The binder covers a mixed surface on its target, a GFA family protein, where strands bearing hydrophobic and aromatic side chains are bordered by polar loops and helical segments.

Target sequence: MQLAGSCFCGAVRFTVGTRTPYPYRRCYCARCRKTAGGTGAAANLLAQASTLAVEGAEALTEYAAPDATRTRFCSRCGSAVYLTIDSVTDFVYPFASAVDTPLPEPPERVHVFTGDAPAWANPPSSPTDLTVERNTNESIEGWHRRKGLLDGGRG

The starting design is a three-helix minibinder of 64 residues: GQEELRRIARRLAMIMTAMMSAAVFDSQEAVAEKASELLEEADLSPDDRREIYRLAVEYWEKMQ

The predicted pose of the binder on its target:
């Protein structure tokens, strides 16, 4: 599935391919919350780094953290658009907030690092909202495969 | 010295936590194996690599 995304001012635009288009994973850790978590969590997608194409790269800049993550954001409007991880070179992590392509509705949401969630965030407690205080061992691809949703559910 | 080894180990534990959060590894063991590979590529003595790894796993377990 091809995704298109942009910053708020439109100076930075990107396209990227994904096999895992469902925005099911909601992360409350301090990094995710502060970079793209306007309601307390960020929903990061997993996409194929080799398919990433960026327009307006002159307005794209980064914050390189000690944990080897790099948050890419627009220098004109401040919008975070995607994350890269130096130790995970095959993938890029578009923030769902930066994706303009309509994303499919996940059948459940997995809330991770809820132990770091601020009190006002109130992670949902519905039957289709799973809460984990820290991380899980299940990969994003593993979750999509287990649910039969890899490549958008085409099996 | 020992303080430098601890500093490197704390950073490696942060990198391992980020790798777990990257959600592309199916186990903690897979993350630990990748961390070991990163240390083998570093310009460090074998004794320093072992001590850094031991400390990093210890720090990382506390972050989990």
């Amino acid at each position: 599935m091809q995704l298109a995304g942009s910053c708020f001012c439109g100076a930075v635009r990107f396209t990227v391919g994904t096999r895992t288009p469902y925005p099911y994973r909601r992360c409350y850790c301090a990094r995710c919350r502060k970079t793209a978590g306007g309601t307390g969590a960020a929903a990061n997608l997993l996409a194929q780094a080799s398919t990433l194409a960026v327009e307006g790269a002159e307005a794209l800049t980064e914050y390189a953290a000690p944990d080897a993550t790099r948050t890419r954001f627009c220098s004109r409007c401040g919008s975070a658009v995607y994350l890269t991880i130096d130790s995970v070179t095959d993938f890029v992590y578009p923030f769902a907030s930066a994706v303009d392509t309509p994303l499919p509705e996940p059948p459940e949401r997995v809330h991770v690092f809820t132990g770091d969630a601020p009190a006002w965030a109130n992670p949902p407690s519905s039957p289709t909202d799973l809460t984990v205080e820290r991380n899980t061992n299940e990969s994003i691809e593993g979750w999509h495969r287990r649910k039969g949703l890899l490549d958008g559910g085409r099996g | 010295g020992q303080e430098e080894l601890r500093r490197i180990a704390r950073r490696l534990a942060m990198i391992m936590t980020a790798m777990m959060s990257a959600a592309v590894f199916d186990s903690q063991e897979a993350v630990a194996e990748k961390a070991s590979e990163l240390l083998e590529e570093a310009d460090l003595s074998p004794d320093d690599r072992r001590e850094i790894y031991r400390l990093a796993v210890e720090y990382w377990e506390k972050m989990q």

It meets the target mainly through helix 1 and the following loop. All structures and binding effects described here come from computation, and none has been measured. Each trial alters the parent, meaning the best design so far, and is judged against it.

## Trial 1: K34Y/L38E

K34Y/L38E replaces two helix 2 residues that only graze target S87. The design ranks far worse, and the model cannot place it reliably on the target. Losing a hydrophobic leucine may disturb the binder's fold, but neither change is tested alone.

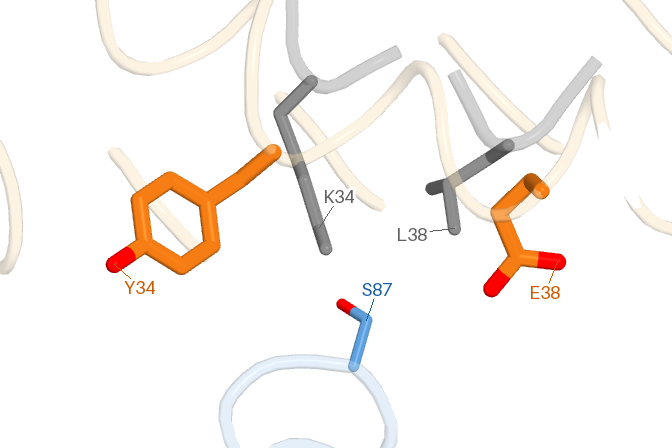
K34Y/L38E near target S87, with old side chains in gray, new ones in orange and target residues in blue. Each close-up shows one of several predicted models, with close polar atoms joined by dashes; the text follows the consensus of the predictions, so the two can differ.

## Trial 2: A22M

A22M lengthens a residue at the end of helix 1 whose backbone hydrogen-bonds to target Y93. Predicted binding is stronger, and this design becomes the parent. The methionine lies against target N44, L83, I85 and Y93, probably filling a largely hydrophobic hollow that alanine cannot reach. Nearby, binder S21 gains hydrogen bonds to target R25 and R31, and binder M19 shifts from target S87 to V88.

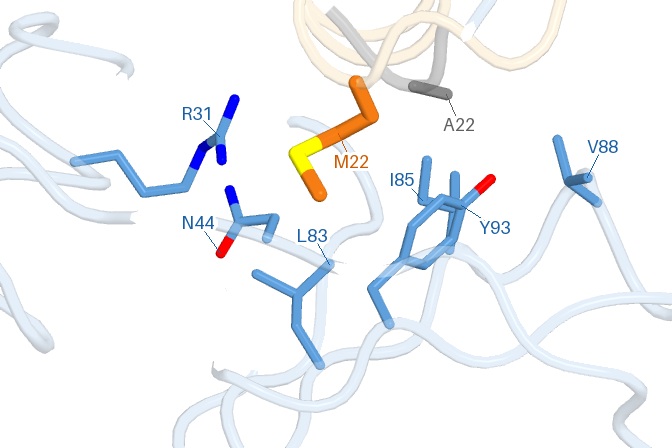
A22M among target R31, N44, L83, I85, V88 and Y93.

## Trial 3: M19Q/D26K

M19Q/D26K alters the helix 1 methionine resting on target V88 and the loop aspartate that hydrogen-bonds to target S139. The pair is computed to be highly unfavorable, and no dependable bound arrangement emerges. Either making a hydrophobic contact polar or exchanging a hydrogen-bond acceptor for a positive donor could be responsible.

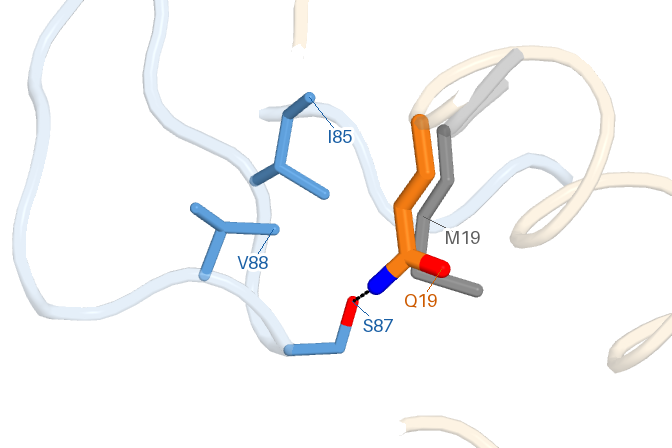
M19Q beside target I85, S87 and V88.

## Trial 4: A18V/S21G

In helix 1, A18 touches target D67, while S21 hydrogen-bonds to target R25 and R31 and contacts F113. With A18V/S21G, the modelled interaction gets weaker. Valine adds contacts with target T69 and I85, but glycine keeps neither hydrogen bond. The loss of the serine's polar network plausibly outweighs the added packing.

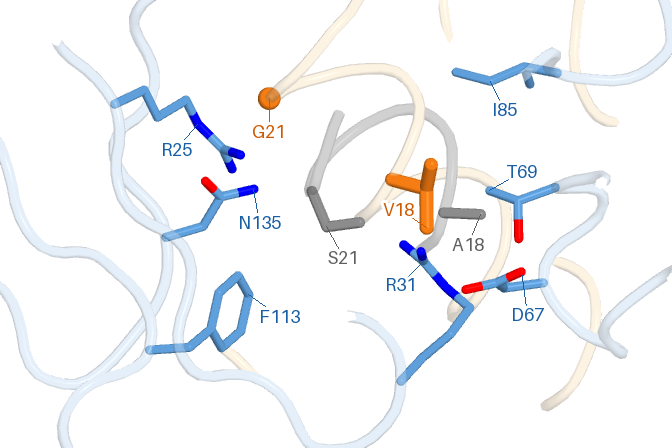
A18V/S21G with target R25, R31, D67, T69, I85 and F113.

## Trial 5: M14L/A23G

M14L/A23G changes a helix 1 residue lying against target P66 and D67, and a loop residue that contacts target R25, S139 and I140. The design ranks better, and both changes are carried forward. Leucine retains target D67, and glycine gives up the alanine's packing while preserving its backbone hydrogen bond to target I140.

Elsewhere, binder A18 moves from target D67 to I85, binder I15 leaves target D67 and A68, and binder K34 gains a salt bridge to target D90. Glycine may let the loop settle differently, although the leucine could also contribute.

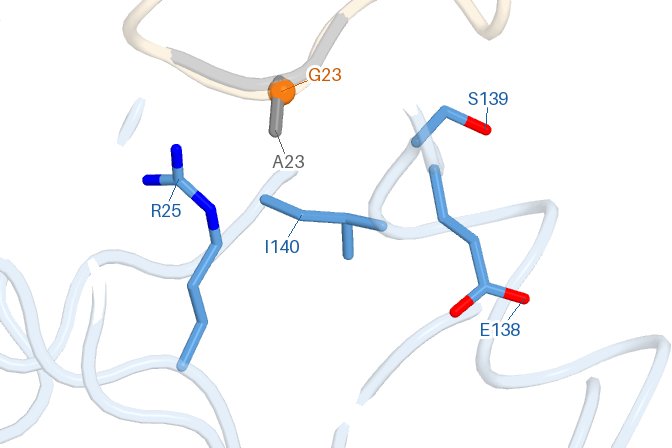
A23G beside target R25, E138, S139 and I140.

## Trial 6: Q28P/W60F

Q28P/W60F affects positions in helices 2 and 3 that have no persistent contact with the target. The pair is computed to be favorable and joins the parent. Neither new residue engages the target, and binder D26 loses some packing against target S139, so the contacts do not explain the gain. An effect on the binder's own fold is possible.

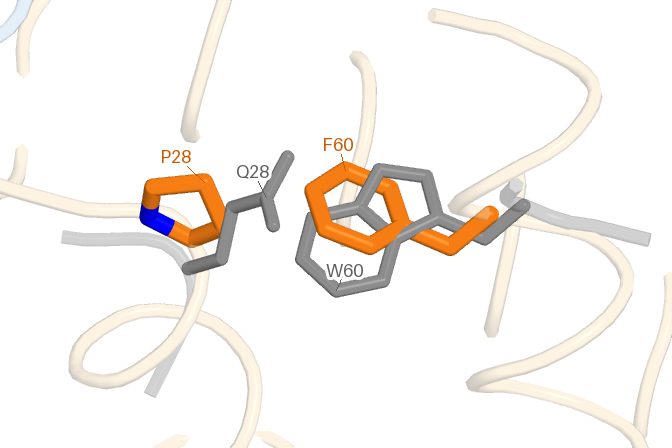
Q28P/W60F, with no target residue near enough to be drawn.

## Trial 7: L38M

L38M exchanges the helix 2 leucine, which now rests against target S87, for an unbranched side chain of similar size. Predicted binding is much weaker. Methionine touches the same serine, leaving no explanation in the contacts. Leucine's branched shape may support the binder's helices in a way that the more flexible methionine cannot.

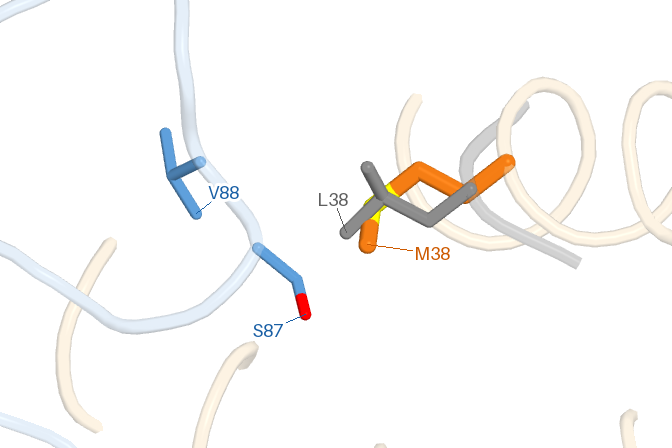
L38M next to target S87 and V88.

## Trial 8: M19Y/V24A

M19Y/V24A enlarges the helix 1 residue on target V88 and shrinks the loop residue on target F91 and Y93. By the model, the design is far less likely to bind. Tyrosine reaches target I85 and V88 and hydrogen-bonds to S87, but alanine largely abandons the aromatic pair. Binder A18 also loses target I85, and the salt bridge to target D90 disappears. Uncovering the aromatic patch may be costly, or the bulky tyrosine may displace the helix.

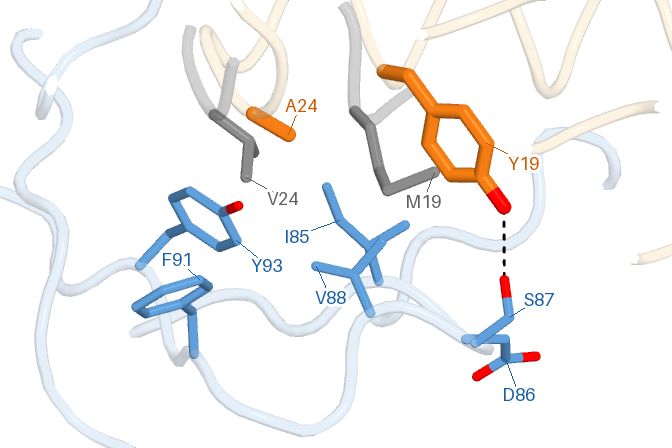
M19Y/V24A with target I85, S87, V88, F91 and Y93.

## Trial 9: I15V/L38Y

Binder I15, in helix 1, skims target A68 and the stretch from I85 to V88, while binder L38 meets target S87. The change I15V/L38Y ranks worse. Valine now contacts target I85, and tyrosine target V88. These hydrophobic pairings look reasonable, but the earlier L38M result suggests that losing the leucine is part of the cost.

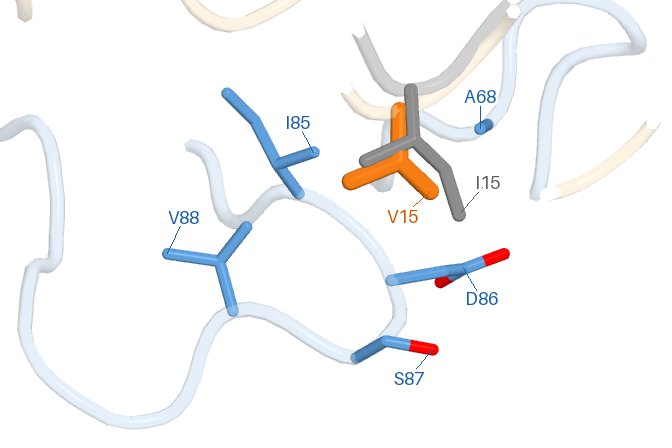
I15V near target A68, I85, D86, S87 and V88.

## Trial 10: R11Q/M22A

R11Q/M22A replaces a helix 1 arginine that brushes target D86 and the methionine seated among target N44, L83, I85 and Y93. The modelled interaction gets much weaker. Glutamine scarcely reaches target P66, alanine retains only target Y93, and the salt bridge to target D90 is lost. Since A22M helps on its own, emptying the hollow is the likeliest cause.

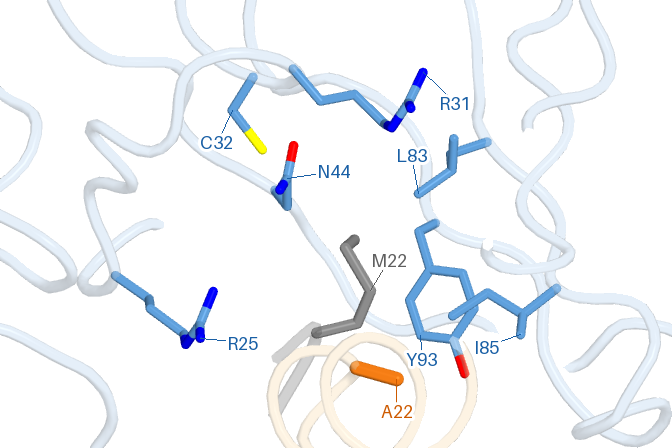
M22A facing target N44, L83, I85 and Y93.

## Trial 11: R11H/G23D

In the parent, R11 lies at the edge of target D86, and G23 bonds to target I140 through the backbone. R11H/G23D is computed to be unfavorable. Histidine contacts target A68 and D86, while aspartate keeps the backbone bond, touches target E138 and S139 and forms a salt bridge with R25. Stripping water from a carboxylate in this confined spot may cost more than the bridge returns, though the histidine's share is unknown.

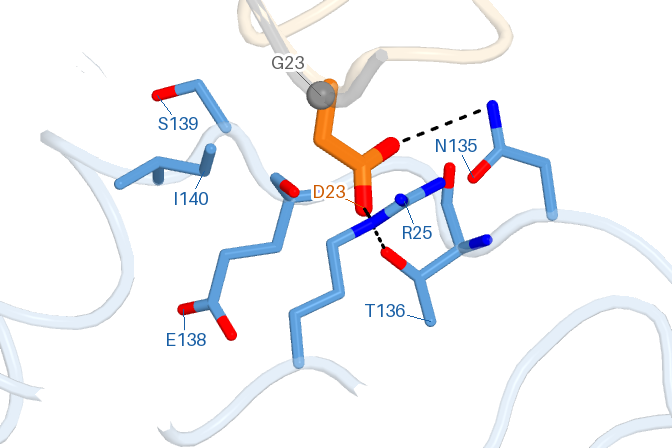
G23D with target R25, E138, S139 and I140.

## Trial 12: I15L

I15L moves the branch point of a side chain that only lightly touches target A68 and I85 through V88. Predicted binding weakens. Leucine settles against target A68, while binder A18 loses target I85 and binder K34 loses target D90. The new contact may draw helix 1 toward a less favorable placement.

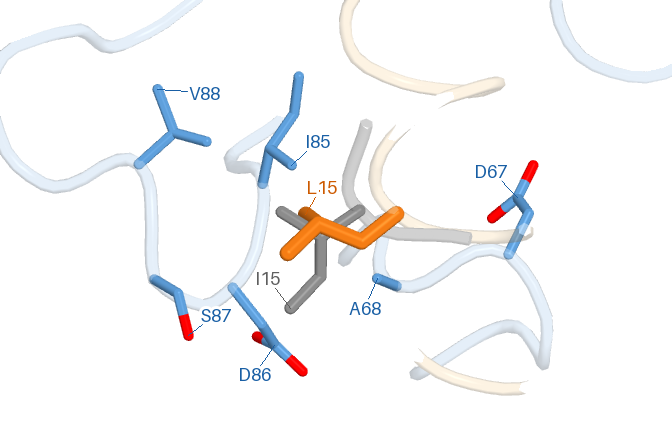
I15L among target D67, A68, I85, D86, S87 and V88.

## Trial 13: M20K/F25L

M20K/F25L changes a helix 1 residue whose backbone hydrogen-bonds to target N135 and a loop residue in marginal contact with target S139. The design ranks worse than the parent. Lysine keeps the bond and adds another to the backbone of target T136, while leucine stays peripheral. With no interface contact lost, the cost may lie in the binder's internal packing.

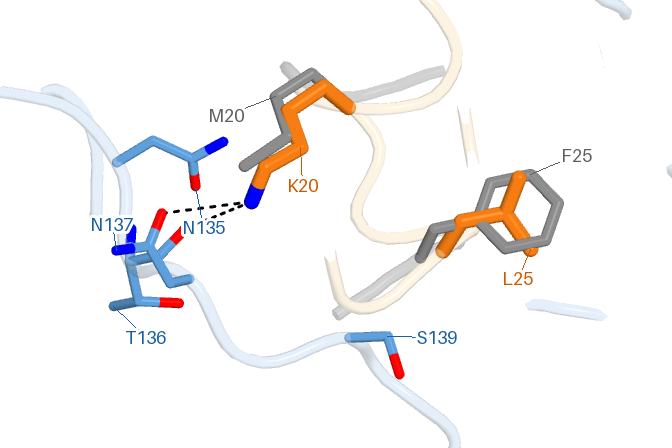
M20K/F25L beside target N135, T136, N137 and S139.

## Trial 14: L14K/A18G

On helix 1, L14 leans on target D67 and A18 on target I85. L14K/A18G makes predicted binding much weaker. Lysine touches target P66 and D67 without forming a salt bridge, and glycine hardly reaches target I85. Glycine removes a hydrophobic methyl group and generally destabilizes helices, so it is a plausible source of the loss.

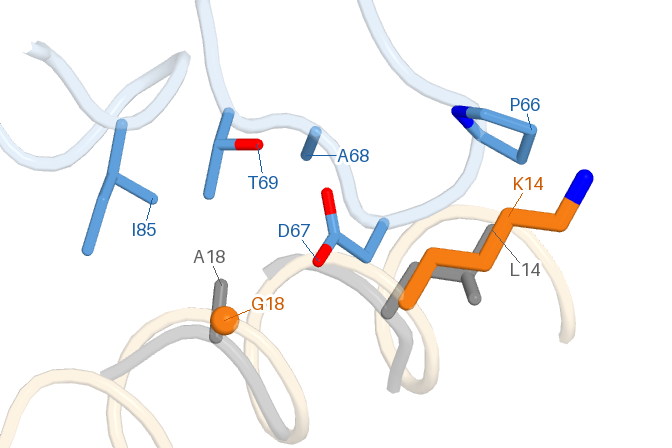
L14K/A18G with target P66, D67, A68, T69 and I85.

## Trial 15: G23S/D26Y

G23S/D26Y alters two loop residues, the glycine bonded to target I140 and the aspartate bonded to both the backbone and side chain of target S139. The result ranks far worse. Serine preserves the backbone bond and touches target R25, whereas tyrosine lies against target E138 and S139 without either hydrogen bond. Packing appears to be a poor substitute for the aspartate's polar contacts, and serine may also crowd the loop.

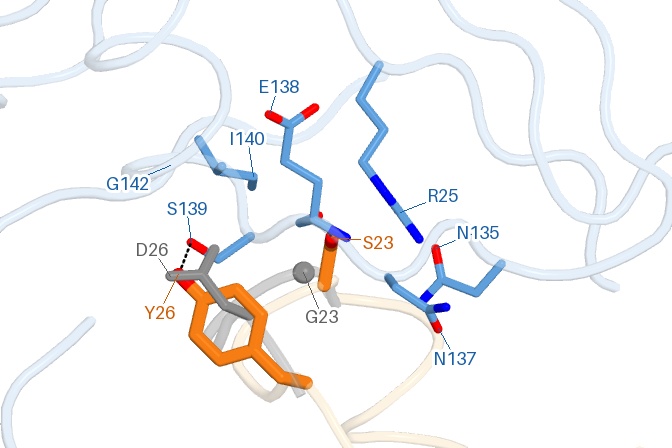
G23S/D26Y near target R25, E138, S139 and I140.

## Trial 16: R11Q/S21G

R11Q/S21G removes the arginine near target D86 and the serine that engages target R25, R31 and F113. The model finds this design less likely to bind. Glutamine makes only glancing contacts, and glycine keeps the backbone bond to target R25 but loses R31 and F113. The salt bridge to target D90 also goes. As in trial 4, the serine hydroxyl seems useful, though neither trial isolates it.

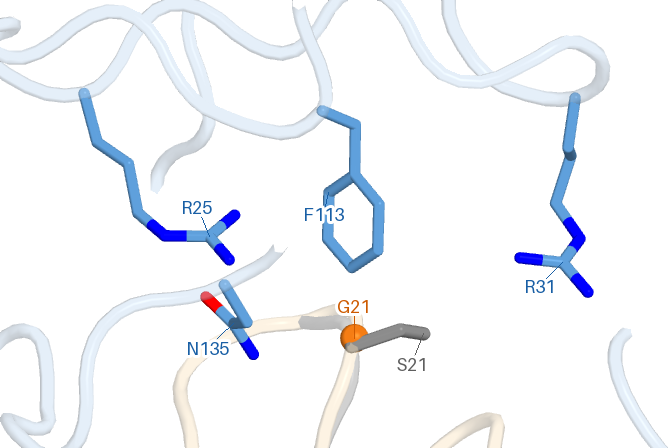
S21G beside target R25, R31, F113 and N135.

## Trial 17: K34R

K34R substitutes another positive side chain for the helix 2 lysine paired with target D90. Predicted binding is essentially unchanged, so the parent keeps lysine. Arginine forms the same salt bridge, suggesting that charge matters more here than exact shape.

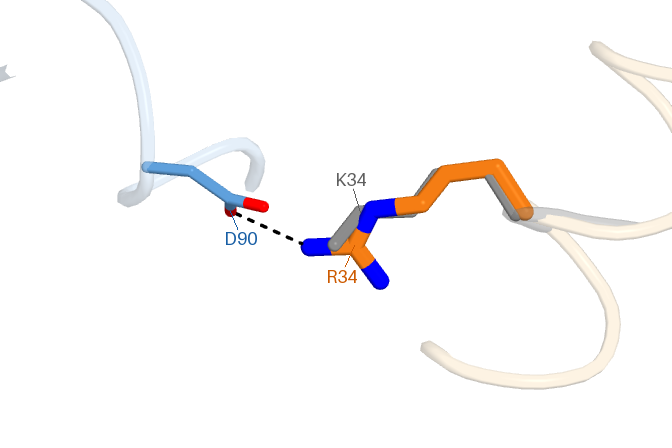
K34R opposite target D90.

## Trial 18: R11N/G23E

R11N/G23E replaces the arginine that grazes target D86 and the glycine whose backbone pairs with target I140. The combination is computed to be strongly unfavorable. Asparagine has no lasting target contact. Glutamate retains the backbone bond, forms a salt bridge with target R25, touches N135 and hydrogen-bonds to T136. These additions do not account for the decline, which may again reflect a loop that accommodates side chains poorly.

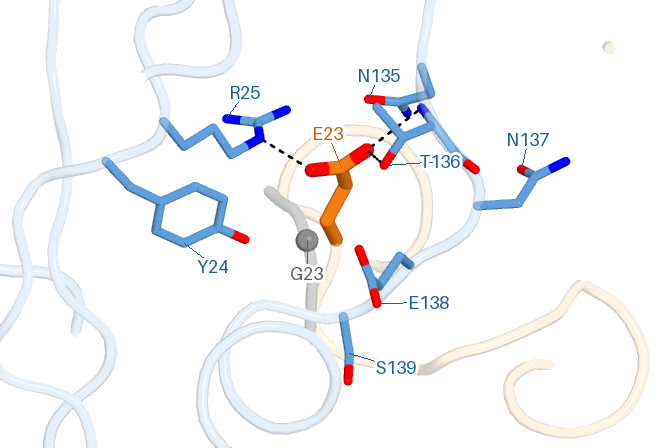
G23E with target R25, N135 and T136.

## The resulting design

The best design comes from trial 6 and carries M14L/A22M/A23G/Q28P/W60F. It ranks far better than the start, and its interface is predicted with confidence.

Final sequence: GQEELRRIARRLALIMTAMMSMGVFDSPEAVAEKASELLEEADLSPDDRREIYRLAVEYFEKMQ

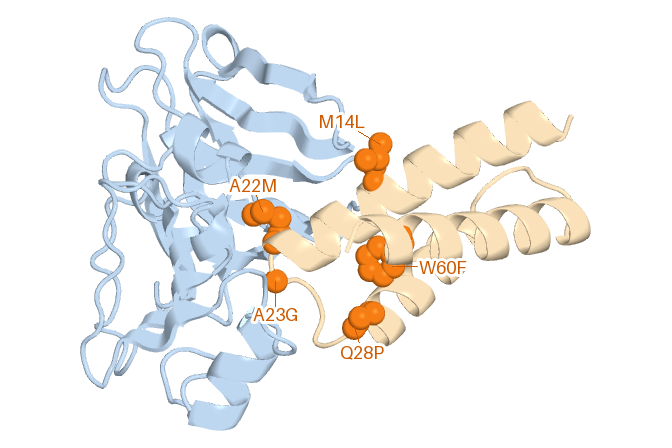
The final complex, with the target in pale blue, the binder in pale orange and side chains that differ from the start as orange spheres.

The predictions favor an interface centered on the end of helix 1 and the adjoining loop. The clearest preference is for a long hydrophobic side chain, methionine, at binder position 22, reaching target N44, L83, I85 and Y93. Around it, binder A18, M19 and V24 cover target I85, V88 and the F91 and Y93 pair, respectively. Single changes also support isoleucine at binder position 15 and leucine at 38, where even conservative replacements rank worse.

At the polar rim, the favored binder has S21 bonded to target R25 and R31, G23 to the backbone of target I140, and D26 to target S139, although these preferences rest on paired changes. Either lysine or arginine at position 34 serves target D90. The predictions argue against shrinking the binder's hydrophobic contacts, placing glycine at 18 or 21, or introducing polar side chains at 23, even when those add contacts with the target.